# Mutating a minibinder against a Hydrogenophaga single-stranded DNA-binding protein

Target, the single-stranded DNA-binding protein of Hydrogenophaga sp.: MNNVIVIQRHAHLAGAVKLEFVKGREGQLARAVLTAISNQYRGRGEEREERSIAIRWTLWGTQAEHAAEYLGKGSHVNLLGRVHNTQYQDSEGREVHGLEFTAEDIDYLDSKAKREARRARHSAHSAHNQARSKRQPAHA

Starting binder: DDDFSLDDVAERLREEFDNVEVTYDDGGDDPSLVIRLNDDDDDDDDDPDLMVRMRAPGEDEESMLNMARMLIEFFLRNR

Predicted starting complex, target first:
């Protein structure tokens, strides 16, 4: 229903990429969440104001695994994705209206050396033999 | 109104929000509204920090306005 595309450019990650694996059709489906901050400046010179725009992006599958391996706090990226309006009841029965941003494309703007240094620090289980999960939403 | 146009939506959004550039593309297959939130008063290049593209087919005017308002307010007040 809502075909809304959002492009956030020149953003930096606010923290580490949070990677988890959830049940999918063929075992595991990678899901990652990251928060990207882009700065906006208004005015000129010494009176310039800085405003921050923070978007929490969800990533799926191979993209999620790659982001967790190569990105971290302060990583420089461009993001393109879709936004969906979400409505569901919270634990108090109130309707919650929110926006969910799902990334479809990420440009990694850091140098190759910087990305590989991050990968060396994330030397955990980086098996990305992720099944191609289609049409199956993660359980929440 | 009986019929809405993306020009009318863009005009209303421009009146409601400062520092928002709203344009529309109605020459292709899918008419769409483009909203840019950036700070580029004086640059040589287009470098939008945040851009939103909304497609119009199947949507009514009020739905587009409400979604656009939500997004713009979310981005301008996000701190």
């Amino acid at each position: 229903m809502n075909n809304v595309i959002v492009i956030q450019r020149h953003a930096h990650l606010a923290g580490a990429v949070k990677l988890e694996f959830v049940k999918g059709r063929e075992g595991q489906l990678a899901r990652a969440v990251l928060t990207a901050i882009s700065n906006q400046y208004r005015g000129r010179g010494e009176e310039r104001e800085e405003r921050s725009i923070a978007i929490r992006w969800t990533l799926w599958g191979t993209q999620a695994e790659h982001a967790a391996e190569y990105l971290g706090k302060g990583s420089h990226v461009n993001l393109l994705g879709r936004v969906h309006n979400t409505q569901y009841q919270d634990s108090e029965g109130r309707e919650v209206h929110g926006l969910e941003f799902t990334a479809e494309d990420i440009d990694y703007l850091d140098s190759k050396a910087k990305r590989e240094a991050r990968r060396a620090r994330h030397s955990a289980h980086s098996a990305h033999n992720q099944a191609r999960s289609k049409r199956q939403p993660a359980h929440a | 109104d009986d019929d809405f146009s993306l020009d009318d939506v863009a005009e209303r959004l421009r009146e409601e929000f400062d520092n928002v550039e709203v344009t529309y593309d109605d020459g292709g297959d899918d008419p769409s509204l483009v909203i840019r939130l950036n700070d580029d008063d004086d640059d040589d290049d287009d470098d939008p920090d945040l851009m939103v593209r909304m497609r119009a087919p199947g949507e009514d005017e009020e739905s587009m306005l409400n979604m656009a308002r939500m997004l713009i307010e979310f981005f301008l007040r996000n701190r």

The site consists mainly of target strands, including V4–R9, S38–R42 and R51–I55. Binder strand 3 pairs with the target backbone between N3 and R9, while binder helix 2 rests on target I55, V83, L99 and F101. An acidic binder loop lies near target Q40 and R44.

All structures and binding changes described here are computational predictions rather than experimental observations.

## Round 1: L50V+M51E

With L50V+M51E in strand 3, predicted affinity rises, and the variant becomes the current lead. V50 still touches target I53, though no longer Q8. E51 keeps methionine's backbone pairing and packing with target I7 and adds a salt bridge to R9. That charge pair plausibly helps, although neither mutation is tested alone.

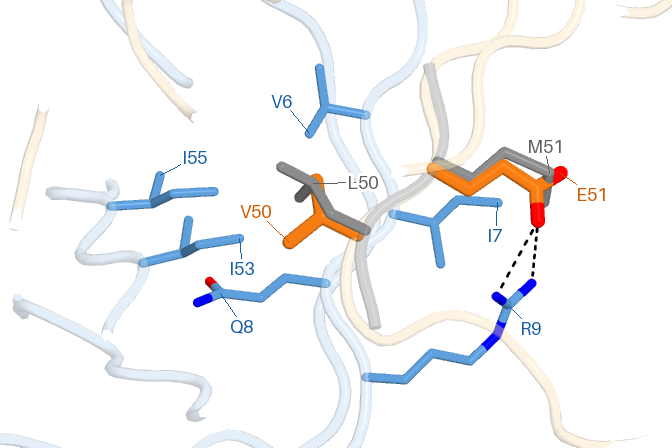
M51E and L50V near target I7, R9 and I53, with old side chains gray, new ones orange and target residues blue. Here and below, any dashes link polar atoms that lie close in one sampled model; the text follows the consensus of the predictions, so the two can differ.

## Round 2: D41N+R55M+F75Y

D41N+R55M+F75Y is computed to be unfavorable. Binder N41 reaches target R42, and M55 shifts its packing from N3 to I5. In helix 2, F75 packs against target I53, I55 and F101, whereas Y75 retains only I53. A hydroxyl may be poorly accommodated in this nonpolar patch.

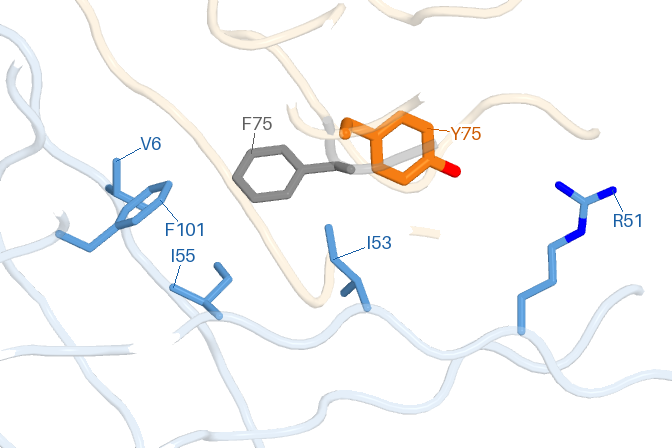
F75Y with target I53, I55 and F101.

## Round 3: D39L+M70L+L76Y

D39L+M70L+L76Y leaves predicted affinity about level, so the current lead stays. Loop residue L39 only grazes target Q40, L70 keeps L99 but loses N85, and Y76 has no lasting target contact. The new side chains add nothing evident to the interface.

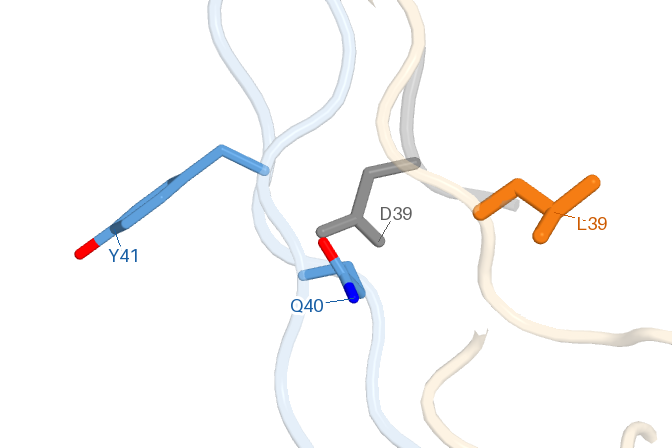
D39L beside target Q40 and Y41.

## Round 4: D39L+D41W

For D39L+D41W, the modelled interaction is essentially unchanged, and neither mutation is kept. Binder L39 gives up the aspartate's contact with target Q40, while W41 merely brushes R44. These hydrophobic groups apparently find no pocket in this polar region.

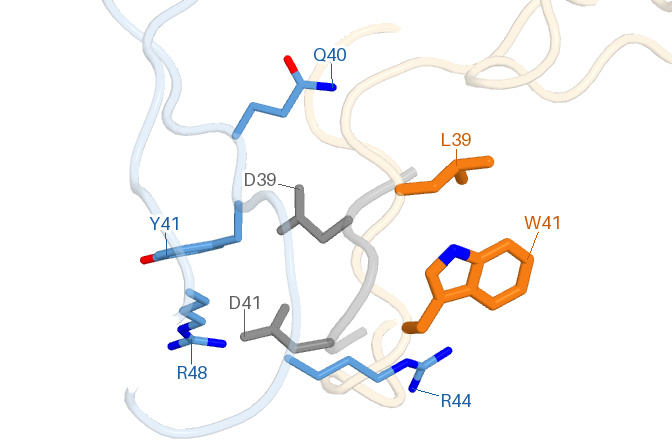
D39L and D41W near target Q40, Y41, R44 and R48.

## Round 5: D40H+D41E+E51D

D40H+D41E+E51D comes out far behind in the prediction. Binder D40 forms a salt bridge with target R42 and hydrogen bonds to the Y41 and G43 backbone, all of which H40 loses. Position 41 remains out of contact. D51 still pairs with R9's charge but is apparently too short to pack on I7. Either loss could contribute.

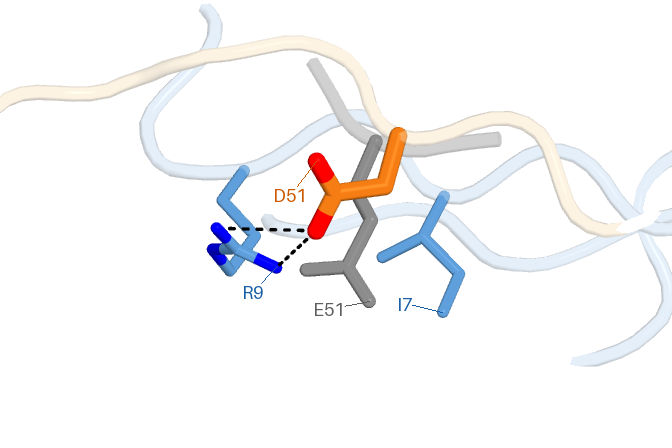
E51D with target I7 and R9.

## Round 6: L37Q+R53W

L37Q+R53W is disfavored by the calculation. In strand 2, Q37 packs against target Q40 but loses the backbone hydrogen bond to it. W53 preserves the strand pairing with target I5 without adding packing. Binder E51 also loses its packing on I7, perhaps because the nearby indole crowds it.

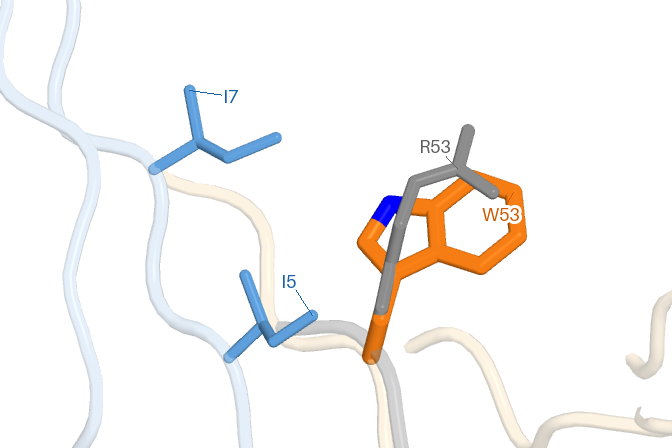
R53W beside target I5 and I7.

## Round 7: L71Q+F75K+L76I

Predicted affinity falls sharply with L71Q+F75K+L76I, and the model cannot place the binder reliably. In the current lead, L71 covers target V83 and F101, F75 covers I53, I55 and F101, and L76 is peripheral. Putting an amide and a charge against this hydrophobic surface is the likely cause.

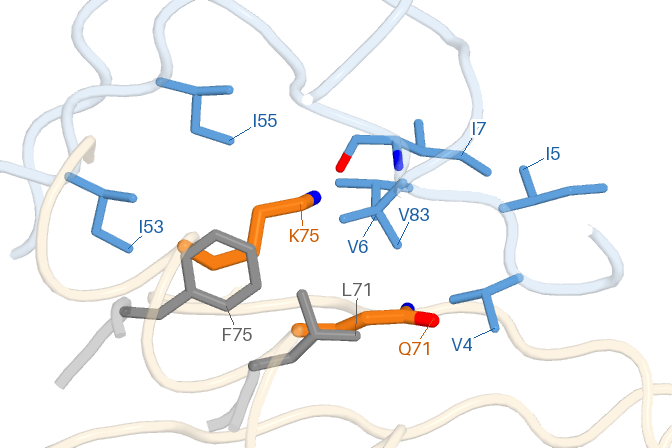
F75K and L71Q, overlaid on the earlier design's pose, near target I53, I55 and V83.

## Round 8: D41E+E51D+R53A

D41E+E51D+R53A is strongly disfavored by the calculation, which yields no dependable binding mode. Shortening binder residues 51 and 53 may weaken the strand that pairs with target I7 and I5, since aspartate and alanine are relatively poor strand formers. D41E+E51D also appears in round 5, but its share of the effect is unresolved.

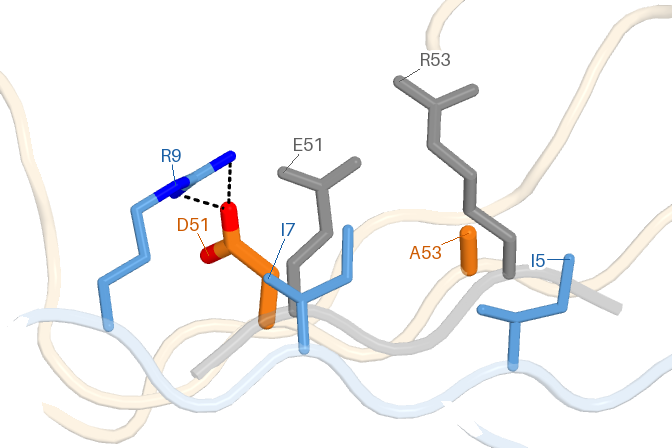
E51D and R53A with target I5, I7 and R9.

## Round 9: D41G+E51A+M70E

The modelled interaction gets weaker with D41G+E51A+M70E. Binder A51 retains backbone pairing but loses both the packing on target I7 and the R9 salt bridge. E70 scarcely reaches N85 and L99, where methionine packs, and G41 makes no steady contact. A new salt bridge from binder D47 to R9 apparently fails to compensate.

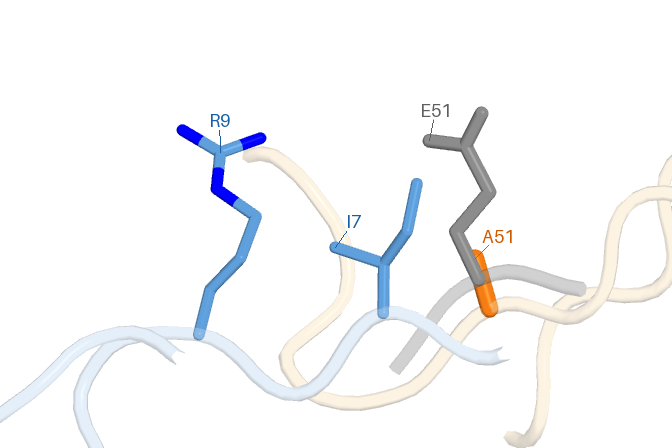
E51A with target I7 and R9.

## Round 10: N19Q+D47N+P48A

N19Q+D47N+P48A comes out ahead in the prediction and becomes the current lead. Among these loop residues, Q19 gains a backbone hydrogen bond to target R51, and N47 eases away from R9. A48 trades proline's hydrogen bond to R9 for one to Q40 and packs against S38. Removing proline may let the loop settle differently, consistent with new hydrogen bonds from binder N38 and D39 to target R42 and Y41.

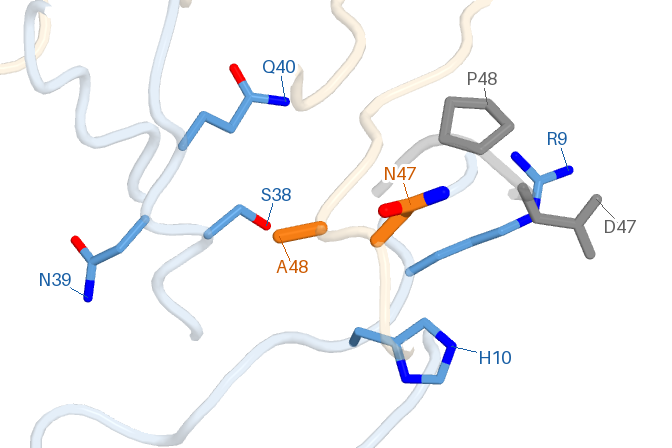
P48A and D47N near target R9, H10, S38 and Q40, with the old binder overlaid on the new pose.

## Round 11: M54I+P57R+N78S

M54I+P57R+N78S is computed to be favorable, and all three carry forward. Binder I54 packs on target V4 as methionine does, and its β-branching may suit the strand better. S78 hydrogen-bonds to the target A54 backbone, which N78 only skims in the preceding design. Position 57 stays out of contact. Binder V50 gains target I55, while D40 loses its hold on Y41 and R42.

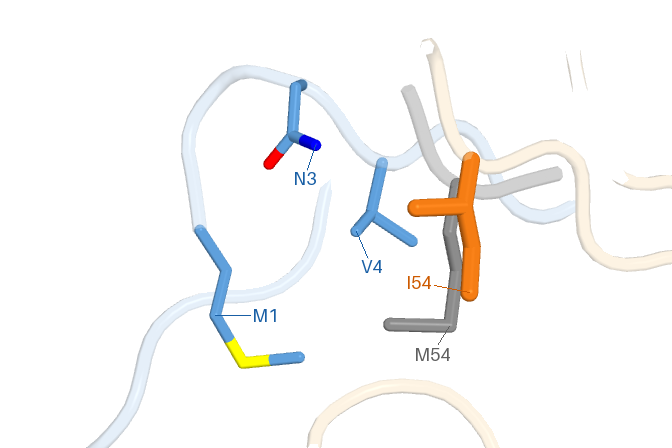
M54I with target M1, N3 and V4.

## Round 12: A48V+R55E+R79V

A48V+R55E+R79V is neutral in the prediction and is not adopted. Binder V48 keeps target S38 and exchanges H10 for Q40, while E55 stays paired with N3. The mutations at 55 and 79 remove like-charge approaches to target R82 and R51. Any benefit may be offset by lost packing, including binder V50 on I55 and M67 on N3.

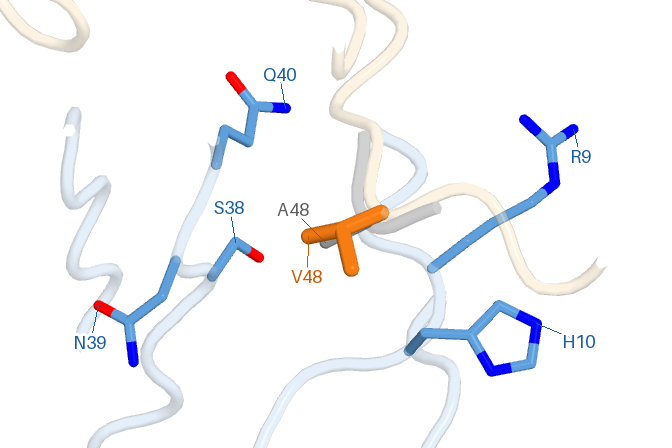
A48V near target H10, S38 and Q40.

## Round 13: D49W+F75W

With D49W+F75W, predicted affinity falls steeply. At the start of strand 3, W49 keeps backbone pairing with target R9 but forfeits the salt bridge, lying instead against S38, N39 and Q40. Binder D39 loses its Q40 contact, possibly displaced by the indole. W75 touches the same residues as F75, so the contacts do not reveal whether its bulk is costly.

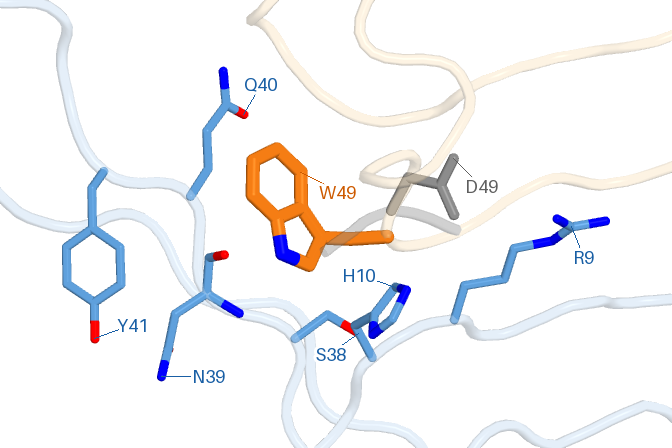
D49W with target R9, S38, N39 and Q40.

## Round 14: D39R+D40N+F74Y

D39R+D40N+F74Y comes out behind in the prediction. Binder R39 hydrogen-bonds to target Q40 and Y41, and N40 remains marginal. Y74 keeps L99 and F101 while adding I55 and a hydrogen bond to the R56 backbone. These gains do not explain the result. Reduced negative charge beside target arginines may matter, as may the contacts lost by binder V50 and M67.

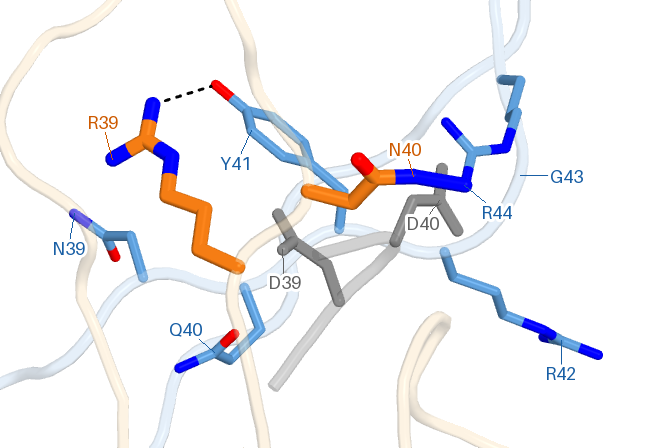
D39R and D40N near target Q40, Y41, R42 and R44.

## Round 15: D40E+D45A

Predicted affinity holds steady with D40E+D45A, leaving the current lead in place. Binder E40 reaches target R42 to form a salt bridge, and position 45 stays at the fringe of H10. An exposed charge pair on a flexible loop may be worth little, and binder M70 also loses target N85.

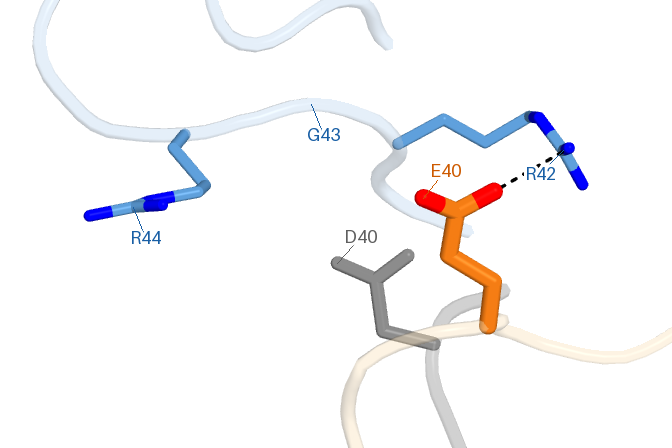
D40E with target R42, G43 and R44.

## Round 16: A48D+V52K+M67H

A48D+V52K+M67H is computed to be strongly unfavorable, with no reliable placement on the target. In the current lead, A48 sits against target H10 and S38, V52 lies just short of V4–V6, and M67 of helix 2 packs on M1 and N3. Charged or polar replacements could disrupt these contacts or the binder's own fold.

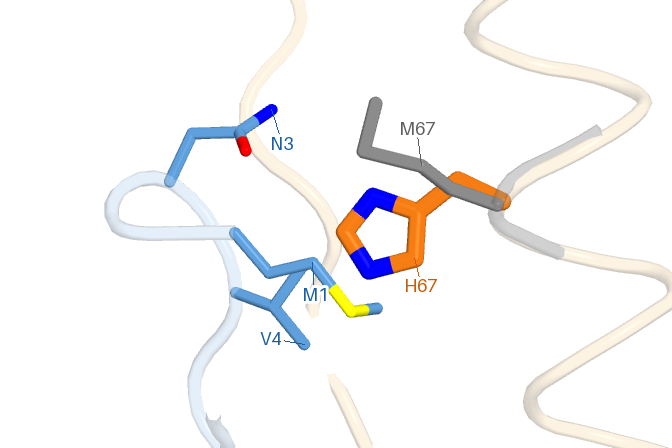
M67H, overlaid on the earlier design's pose, near target M1, N3 and V4.

## The resulting design

The best design is that of round 11, carrying N19Q+D47N+P48A+L50V+M51E+M54I+P57R+N78S. Its predicted affinity is far above that of the starting binder, and its interface is modelled with confidence.

Final binder: DDDFSLDDVAERLREEFDQVEVTYDDGGDDPSLVIRLNDDDDDDDDNADVEVRIRARGEDEESMLNMARMLIEFFLRSR

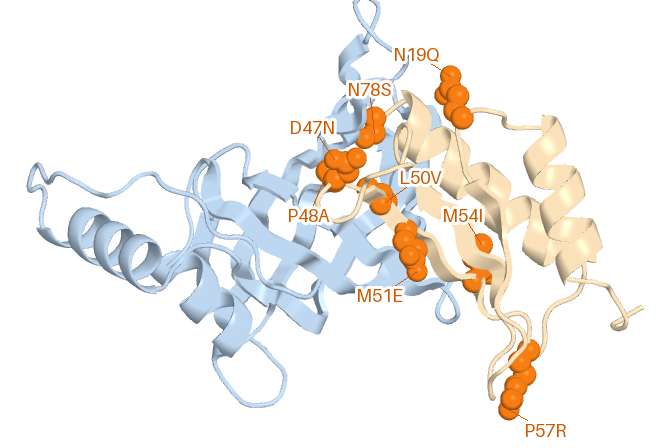
The whole final complex, with the target pale blue, the binder pale orange and side chains that differ from the start as orange spheres.

## What the predictions favor against this target

Because mutations are always tested in groups, the preferences at individual positions are inferences. The predictions favor a binder strand paired with target N3, I5, I7 and R9 through positions 55, 53, 51 and 49. Acidic D49 and E51 complement R9, with glutamate long enough to cover I7 as well. Branched hydrophobic V50 and I54 meet target I53, I55 and V4.

On helix 2, the calculation favors nonpolar side chains: M67, M70 and L71 around target M1, N85 and V83, and phenylalanines at 74 and 75 over I53, I55, L99 and F101. At the edges, the best design has a small nonpolar residue at 48 and a serine at 78 that bonds to the target backbone.

The predictions argue against polar or charged groups on the helix's contact face, a shortened side chain at 51, lysine at 52 combined with aspartate at 48, and tryptophans at 49 and 75 or at 53. Adding hydrophobic bulk or a salt bridge at binder positions 39–41 brings no computed gain.